# Design review: a nanobody against an Amycolatopsis anti-sigma factor antagonist

The target is an anti-sigma factor antagonist from Amycolatopsis, possibly a single domain of the full protein.

Target sequence: MIEGPPARVNFALELTSTGAATVLKAIGEIDASVSGELRDRLAAAIEAGAPVLADLSEVTFCDSTGLTALIHAHRAAVAAGTRFVLVTKQRAVLRPISLLGLAEILEIHPDVEAARTALG

The binder is a 124-residue nanobody, and both chains are numbered sequentially, with no antibody numbering scheme.

Starting binder sequence: EVQLVESGGGLVQPGGSLRLSCAASGRTDGVLYMGWYRQAPGKGRELVAGISARLGETGYADSVKGRFTISRDNAKNTLYLQMNSLRPEDTAVYYCAFLLRVDYDGGFFSKQYWGQGTLVTVSS

Predicted structure:
Amino acid sequence: MIEGPPARVNFALELTSTGAATVLKAIGEIDASVSGELRDRLAAAIEAGAPVLADLSEVTFCDSTGLTALIHAHRAAVAAGTRFVLVTKQRAVLRPISLLGLAEILEIHPDVEAARTALG
Amino acid sequence: EVQLVESGGGLVQPGGSLRLSCAASGRTDGVLYMGWYRQAPGKGRELVAGISARLGETGYADSVKGRFTISRDNAKNTLYLQMNSLRPEDTAVYYCAFLLRVDYDGGFFSKQYWGQGTLVTVSS
Repeated sequence: MIEGPPARVNFALELTSTGAATVLKAIGEIDASVSGELRDRLAAAIEAGAPVLADLSEVTFCDSTGLTALIHAHRAAVAAGTRFVLVTKQRAVLRPISLLGLAEILEIHPDVEAARTALG
Repeated sequence: EVQLVESGGGLVQPGGSLRLSCAASGRTDGVLYMGWYRQAPGKGRELVAGISARLGETGYADSVKGRFTISRDNAKNTLYLQMNSLRPEDTAVYYCAFLLRVDYDGGFFSKQYWGQGTLVTVSS
């Protein structure tokens, strides 16, 4: 086999669209090496004007740079008059959100179906 | 449990003004976001204006910027929407919504609570 190793094996970012929302699904670990990409993709989706759902259900680690990207997206959505929602049940995401007092800022749903219902 | 009651809707001529009120009762701790939504006949419900609870930041749909102002009175647990320069396309049922944090064992999530709606008709 002549192909080189994958450039990034512990993080993936997938974009899909429903008729009602843009879904950005992150998989793996969010740290400084990927948080800029996450921030930029969320900002672009929010600027497009549809509600944005960040599906973090398969995120197993999120450091402060990742949380900063989510806060930036939240503030951008508020300013644009659109919705930004997170999906996760992972304690690896929920615990740092709670410990940093962000549970009263970030909208969080346990699964995509609950989030879609909340978005209308 | 939070209960939301909207008032202030009615019939108004184009160019006119209305002020909607949303009185909240019951649980009011853990609120993340408060908003006004509207649903015109044959259309989906859309966010019109919102205000974040902790940061107090406001945002508006493009169709209402410069004409509508959201505000709140925390002492009275009341959310307001001042609607100026009304147009026929603003005709809709307007809903108040509060987004609250709900805790469960091992985690938390957000839940949106809705009022019953108040009708605004903009017509000659």

The site spans a helix bearing Arg75, a strand bearing Arg83, and the stretch from Ala103 to Pro110, which runs from a helix into a loop and mixes acidic and hydrophobic side chains. All structures and outcomes here are computed predictions, not measurements.

In the starting design, the binder's CDR3 lies along that stretch. Binder Glu57 in CDR2 pairs with target Arg75, while framework residues Tyr37 and Leu47 meet target Arg83. Each variant is built on and compared with the baseline, the best design up to that point.

1. Replacing phenylalanine 109 with leucine and serine 110 with threonine is predicted to make the binder far inferior to the baseline. In the baseline's CDR3, Phe109 rests against target Pro110, while Ser110 contacts target Glu107 and hydrogen bonds to target His109 and the Ile108 backbone. The variant has no reliable docked position. Losing the ring or adding a methyl group beside those bonds could be responsible, and neither replacement is kept.

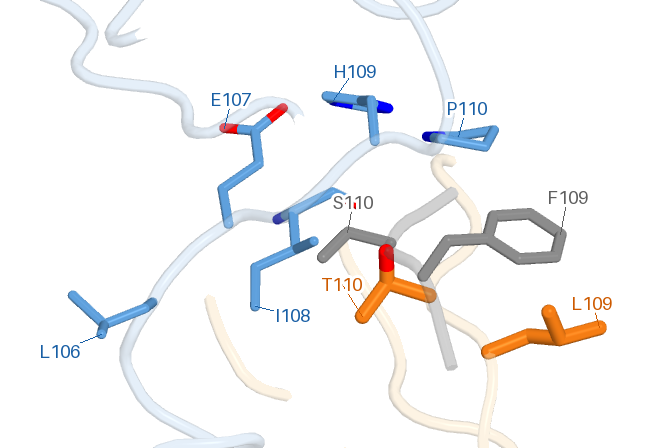
Phenylalanine 109 to leucine and serine 110 to threonine, overlaid on the baseline pose, with old side chains gray, new ones orange and target Leu106 through Pro110 blue. Throughout, dashed lines are the polar contacts of just the one model drawn; the text counts only contacts that most of the models share.

2. The glycine 59 to proline variant looks like a far worse binder in the prediction. Binder Gly59, in CDR2, only grazes target Val78, Ala79 and Gly81, yet with proline the binder cannot be placed confidently. Proline restricts the backbone and removes an amide hydrogen, so the cost may lie in the binder's own shape. Glycine stays.

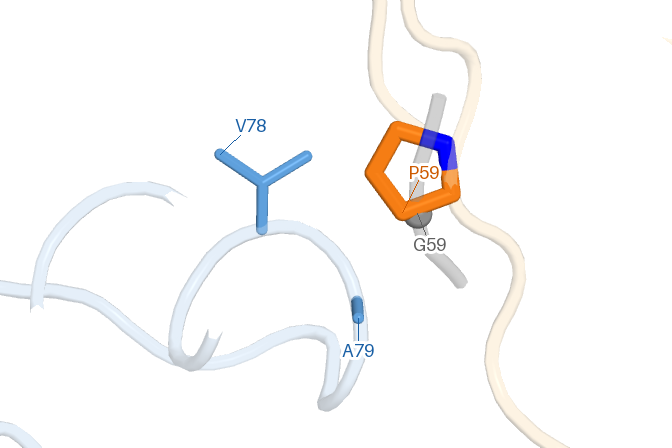
Glycine 59 to proline, beside target Val78 and Ala79.

3. For arginine 54 to glycine with phenylalanine 109 to valine, the computed effect on binding is strongly unfavorable. Binder Arg54, in CDR2, hydrogen bonds to the backbone of target Gly101 and leans on Ile105, while binder Phe109 covers target Pro110. With both shortened, no convincing complex forms, perhaps because two loops lose support at once. The baseline stands.

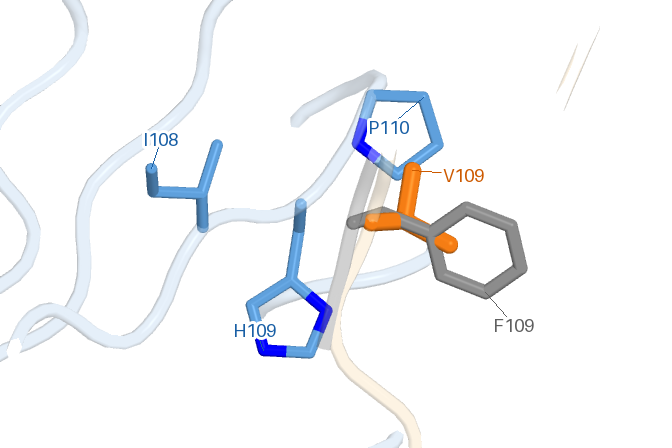
Phenylalanine 109 to valine, with target Ile108, His109 and Pro110.

4. Valine 31 to leucine with phenylalanine 109 to isoleucine looks like a large step backward in predicted binding. Binder Val31, in CDR1, just brushes target Glu104, and the variant finds no dependable pose. Isoleucine may be a poor substitute for a flat ring against target Pro110, although the paired replacement prevents a firm assignment. Both are dropped.

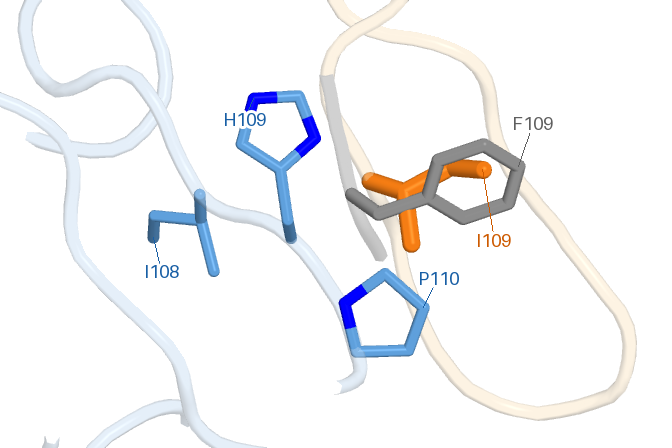
Phenylalanine 109 to isoleucine, with target Ile108, His109 and Pro110.

5. When phenylalanine 109 to arginine and serine 110 to aspartate are introduced, the modelled complex is much weaker. The original pair lies against target Glu107 through Pro110, whereas the charged pair leaves the binder's placement uncertain. Burying charges is costly, and aspartate may also be repelled by target Glu107. The baseline is unchanged.

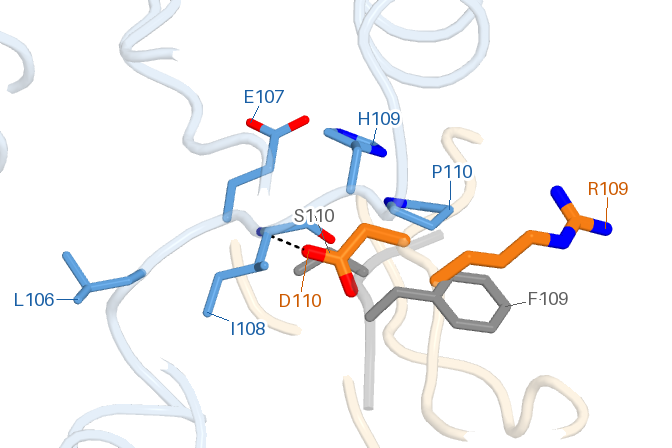
Phenylalanine 109 to arginine and serine 110 to aspartate, along target Leu106 through Pro110.

6. If the binder acquires glycine 30 to arginine and glycine 107 to glutamate, the complex is expected to be more stable. Position 30, in CDR1, has no consistent target contact before or after. Position 107, in CDR3, trades a glancing contact with target Leu94 for one with Lys89. Nearby, binder Phe108 gains packing against target Ser98, and binder Phe109 against target Ile108 and His109. Replacing flexible glycines may steady the loops, but neither replacement is isolated. Both enter the baseline.

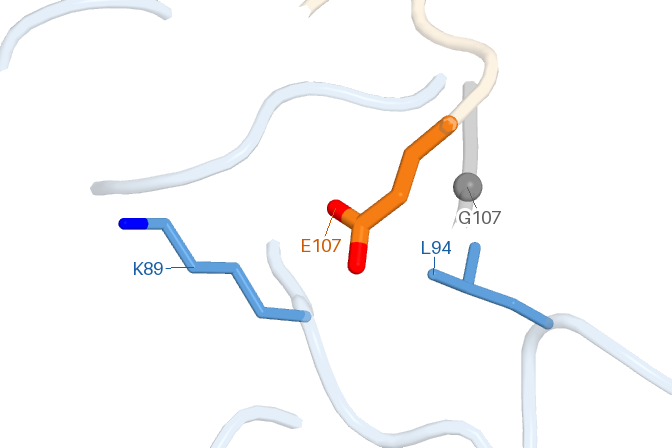
Glycine 107 to glutamate, near target Lys89 and Leu94.

7. Serine 110 to glutamate is predicted to leave the binder far inferior to the baseline. Serine fits against target Glu107 and bonds to the Ile108 backbone, while glutamate yields no trustworthy pose. A longer, negative side chain probably suits neither the close backbone approach nor the acidic neighbor. Serine stays.

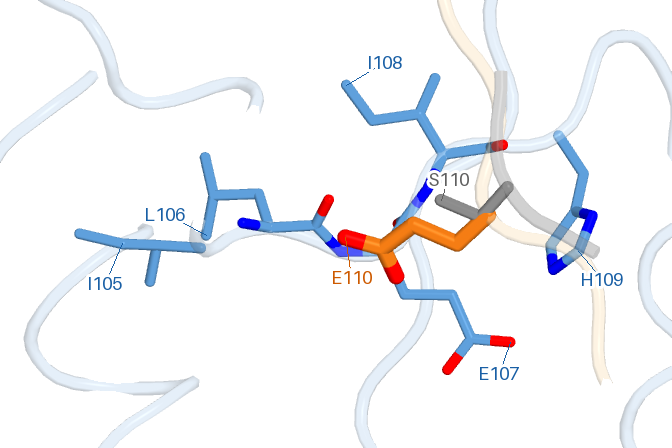
Serine 110 to glutamate, overlaid on the baseline pose beside target Ile105 through His109.

8. The phenylalanine 108 to threonine variant looks neither better nor worse in predicted binding. This CDR3 ring contacts target Leu94, Ile97, Ser98, Ala103 and Ile108, whereas threonine scarcely reaches Ala103. New contacts may compensate: binder Glu107 forms a salt bridge with target Arg91, and binder Tyr37 and Arg101 pack against target Arg83 and Glu104, respectively. The ring appears dispensable despite its broad footprint, though the baseline retains it.

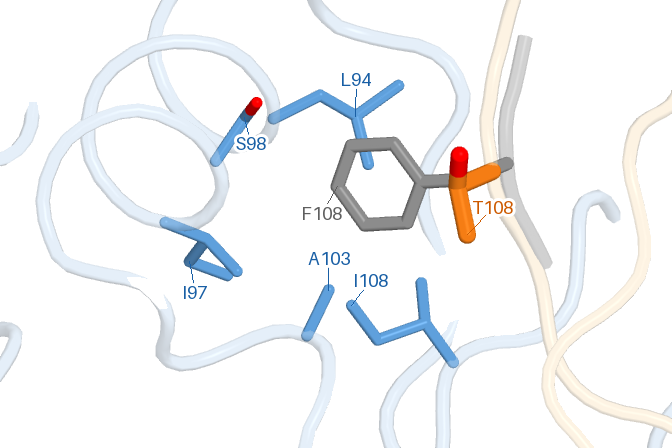
Phenylalanine 108 to threonine, among target Leu94, Ile97, Ser98, Ala103 and Ile108.

9. For arginine 101 to proline, the predicted effect on binding is strongly unfavorable. In the baseline, this CDR3 arginine lies against target Ala103 and forms a salt bridge with Glu104. With proline there is no settled binding position, plausibly because the charge pair is lost, the loop is distorted, or both. Arginine stays.

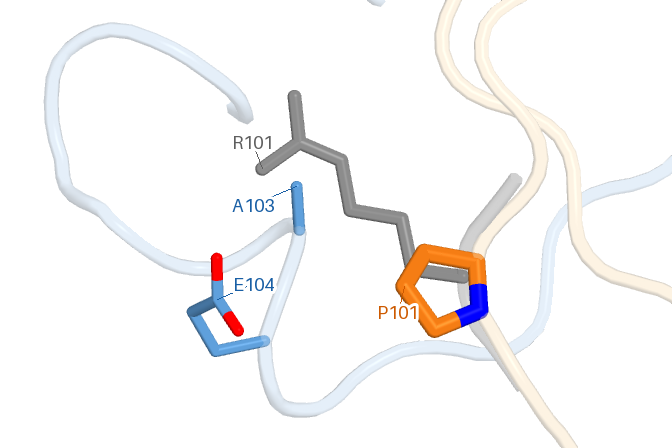
Arginine 101 to proline, overlaid on the baseline pose beside target Ala103 and Glu104.

10. Glutamate 57 to aspartate looks like an improvement in the prediction. The shorter acid keeps the salt bridge to target Arg75. Binder Ser52 gains a hydrogen bond to target His74, and binder Leu55 now packs against target Arg75 and Ile105, although the backbone of binder Ser110 loses its bond to target His109. The shorter reach may draw CDR2 closer to the target. Asp57 joins the baseline.

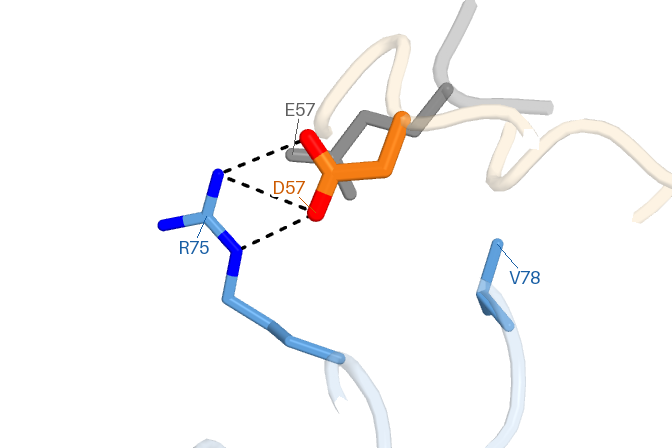
Glutamate 57 to aspartate, with target Arg75 and Val78.

11. When tyrosine 33 to valine and serine 110 to aspartate are introduced, the computed complex is much weaker. Binder Tyr33, in CDR1, rests on target Val78, and binder Ser110 holds the target Ile108 backbone. The variant cannot be docked reliably. An acid at 110 is again suspect, though the smaller side chain at 33 may contribute. Neither is kept.

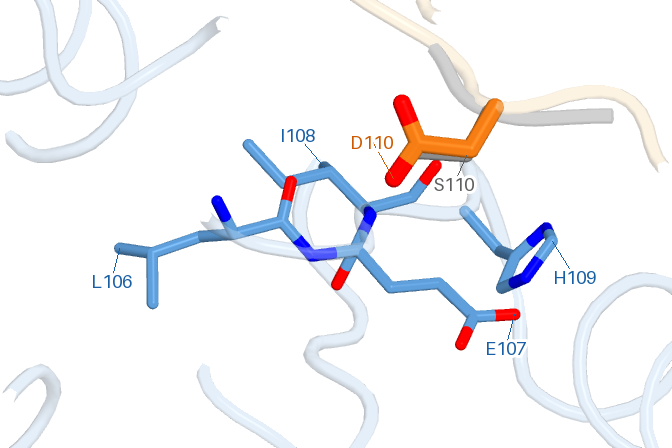
Serine 110 to aspartate, overlaid on the baseline pose beside target Leu106 through His109.

12. If the binder acquires serine 110 to threonine alone, the complex is expected to be less stable. Threonine preserves the contact with target Glu107 and the hydrogen bonds to Ile108. Elsewhere, binder Arg54 loses the salt bridge it makes with target Glu104 in this baseline, while binder Gln112 gains a hydrogen bond to target Arg83. The added methyl group may shift how the binder sits. Serine stays.

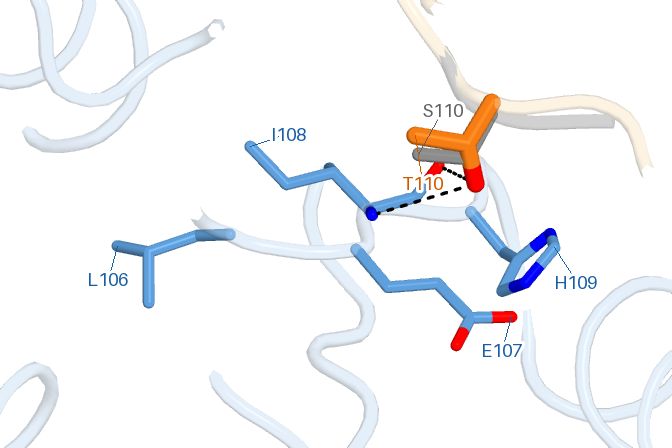
Serine 110 to threonine, along target Leu106 through His109.

13. Serine 110 to aspartate alone is predicted to make the binder far inferior to the baseline. Serine's pairing with target Ile108 gives way to an undefined pose, so aspartate needs no second replacement to do this damage. Negative charge beside target Glu107 and the backbone carbonyls is a likely cause. The baseline stands.

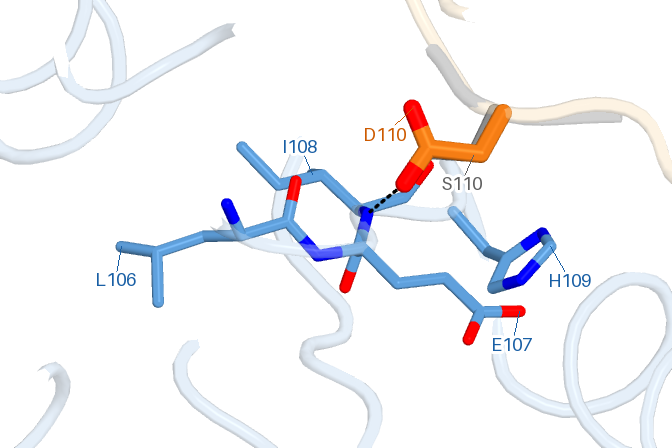
Serine 110 to aspartate, along target Leu106 through His109.

14. The variant with valine 31 to tyrosine and leucine 99 to arginine looks like a far worse binder in the prediction. Position 31 only skims target Glu104 either way. In CDR3, Arg99 keeps leucine's contact with target Glu107 and adds a salt bridge to it, but also presses against the positive target Arg83. That residue loses its hydrogen bond with binder Tyr37 and its packing with binder Leu47. Disruption there probably outweighs the new charge pair, and both replacements are dropped.

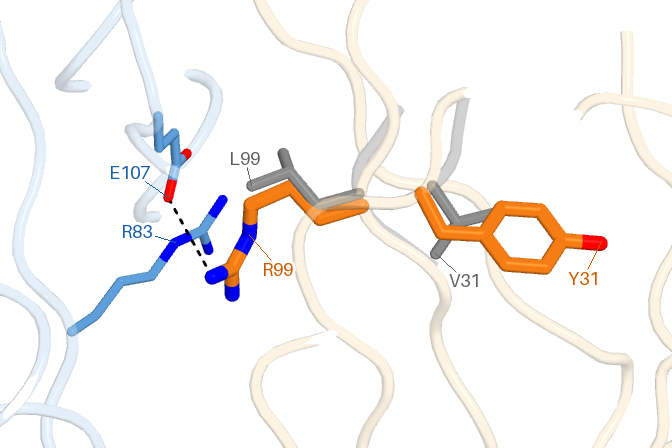
Valine 31 to tyrosine and leucine 99 to arginine, with target Arg83 and Glu107.

15. For leucine 32 to histidine with serine 110 to tyrosine, the modelled effect on binding is strongly unfavorable. Binder Leu32, in CDR1, lies against target Glu104 and Ile105, and binder Ser110 sits close to the target backbone. No credible pose survives. Tyrosine may be too bulky and histidine too polar, but their effects cannot be separated. Neither is kept.

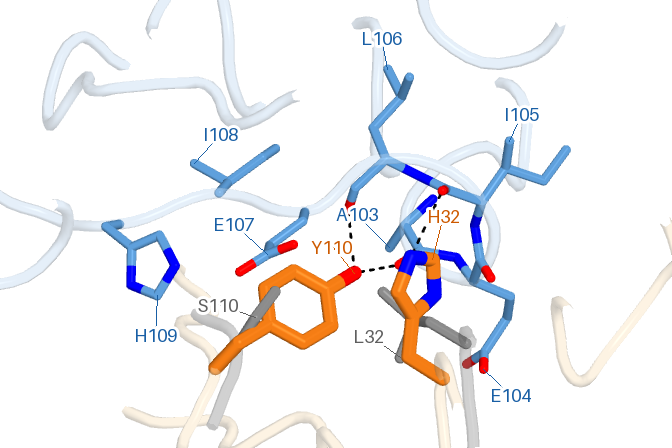
Leucine 32 to histidine and serine 110 to tyrosine, along target Ala103 through His109.

16. Arginine 54 to aspartate with leucine 99 to phenylalanine looks like a large step backward in computed binding. Binder Arg54 contacts target Ile105 and pairs with Glu104, while binder Leu99 meets target Glu107. The variant's position on the target is unresolved. Aspartate could turn attraction into repulsion, and phenylalanine could crowd the interface. The baseline is unchanged.

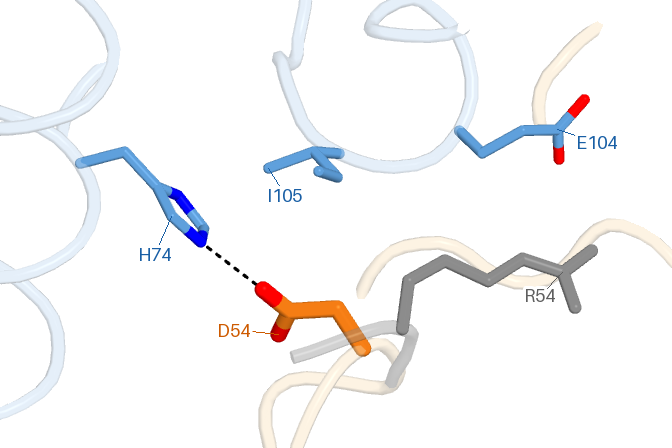
Arginine 54 to aspartate, near target His74, Glu104 and Ile105.

17. When leucine 99 to valine and phenylalanine 108 to proline are introduced, the predicted complex is tighter. Valine still meets target Glu107, while proline keeps only target Ala103 from the ring's contacts. Binder Tyr33 gains packing against target Arg83, binder Gln112 hydrogen bonds to that same arginine, and binder Glu107 settles against target Leu94. Binder Leu32 loses contact with target Ile105. A smaller residue at 99 may leave room around target Arg83, and proline may stiffen CDR3, but neither can take sole credit. Both enter the baseline.

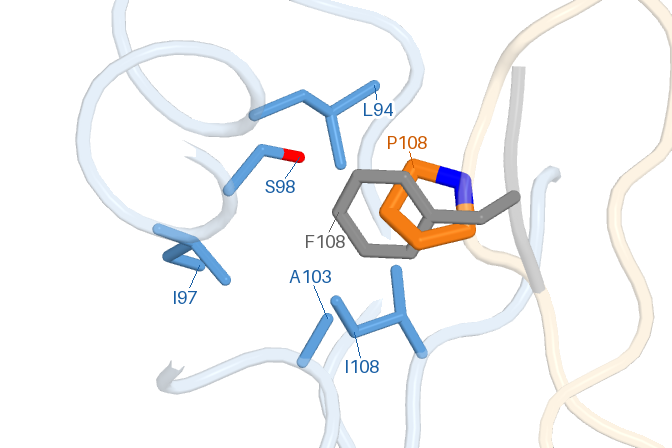
Phenylalanine 108 to proline, among target Leu94, Ile97, Ser98, Ala103 and Ile108.

18. If the binder acquires aspartate 57 to glutamate and phenylalanine 109 to serine, the complex is expected to be less stable. Glutamate keeps the salt bridge to target Arg75, but binder Ser52 loses its hold on target His74. Serine exchanges the ring's packing across target Ile108, His109 and Pro110 for a hydrogen bond to the Ile108 backbone. Binder Tyr104 now reaches target Pro110, and binder Gln112 bonds to the target Ala118 backbone, apparently without making up the loss. Neither replacement is kept.

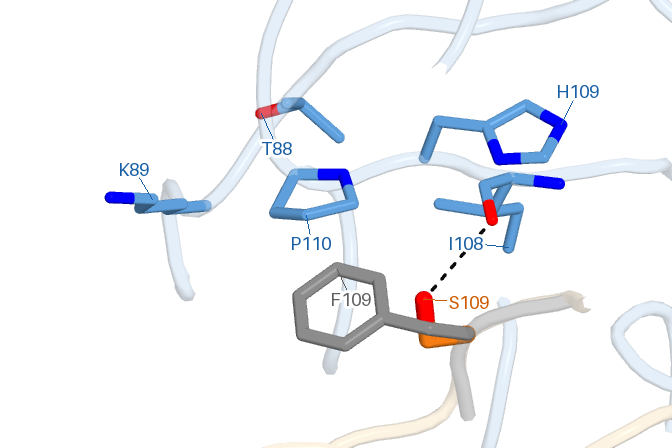
Phenylalanine 109 to serine, with target Thr88, Lys89, Ile108, His109 and Pro110.

The best design overall is variant 17, which is predicted to bind far better than the starting design and has a confidently modelled interface. It carries glycine 30 to arginine, glutamate 57 to aspartate, leucine 99 to valine, glycine 107 to glutamate and phenylalanine 108 to proline.

Final binder sequence: EVQLVESGGGLVQPGGSLRLSCAASGRTDRVLYMGWYRQAPGKGRELVAGISARLGDTGYADSVKGRFTISRDNAKNTLYLQMNSLRPEDTAVYYCAFVLRVDYDGEPFSKQYWGQGTLVTVSS

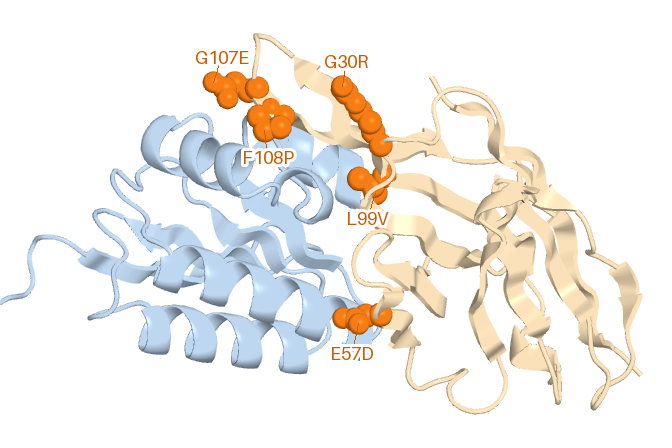
The final complex, with the target pale blue, the binder pale orange and side chains that differ from the start as orange spheres.

The predictions favor a binder whose CDR3 pairs with the backbone of target Ile108. Binder position 110 wants serine: threonine is worse, and either acid is far worse. Phenylalanine is the safest choice at 109, since every variant lacking it falls behind, although each also carries a second replacement. Position 108 needs no large hydrophobic group. Proline there with valine at 99 is favored as a pair, as is arginine at 30 with glutamate at 107.

Around that anchor, the predictions favor a short acid at binder position 57 facing target Arg75, and keeping binder Arg54 and Arg101 facing target Glu104. Target Arg83 is best met by uncharged side chains, here binder Tyr33, Tyr37, Leu47 and Gln112, with a compact hydrophobic residue at 99. They argue against proline at binder positions 59 and 101 and, on the weaker evidence of paired replacements, against an acid at 54, a bulky ring at 110, and a large or positive side chain at 99.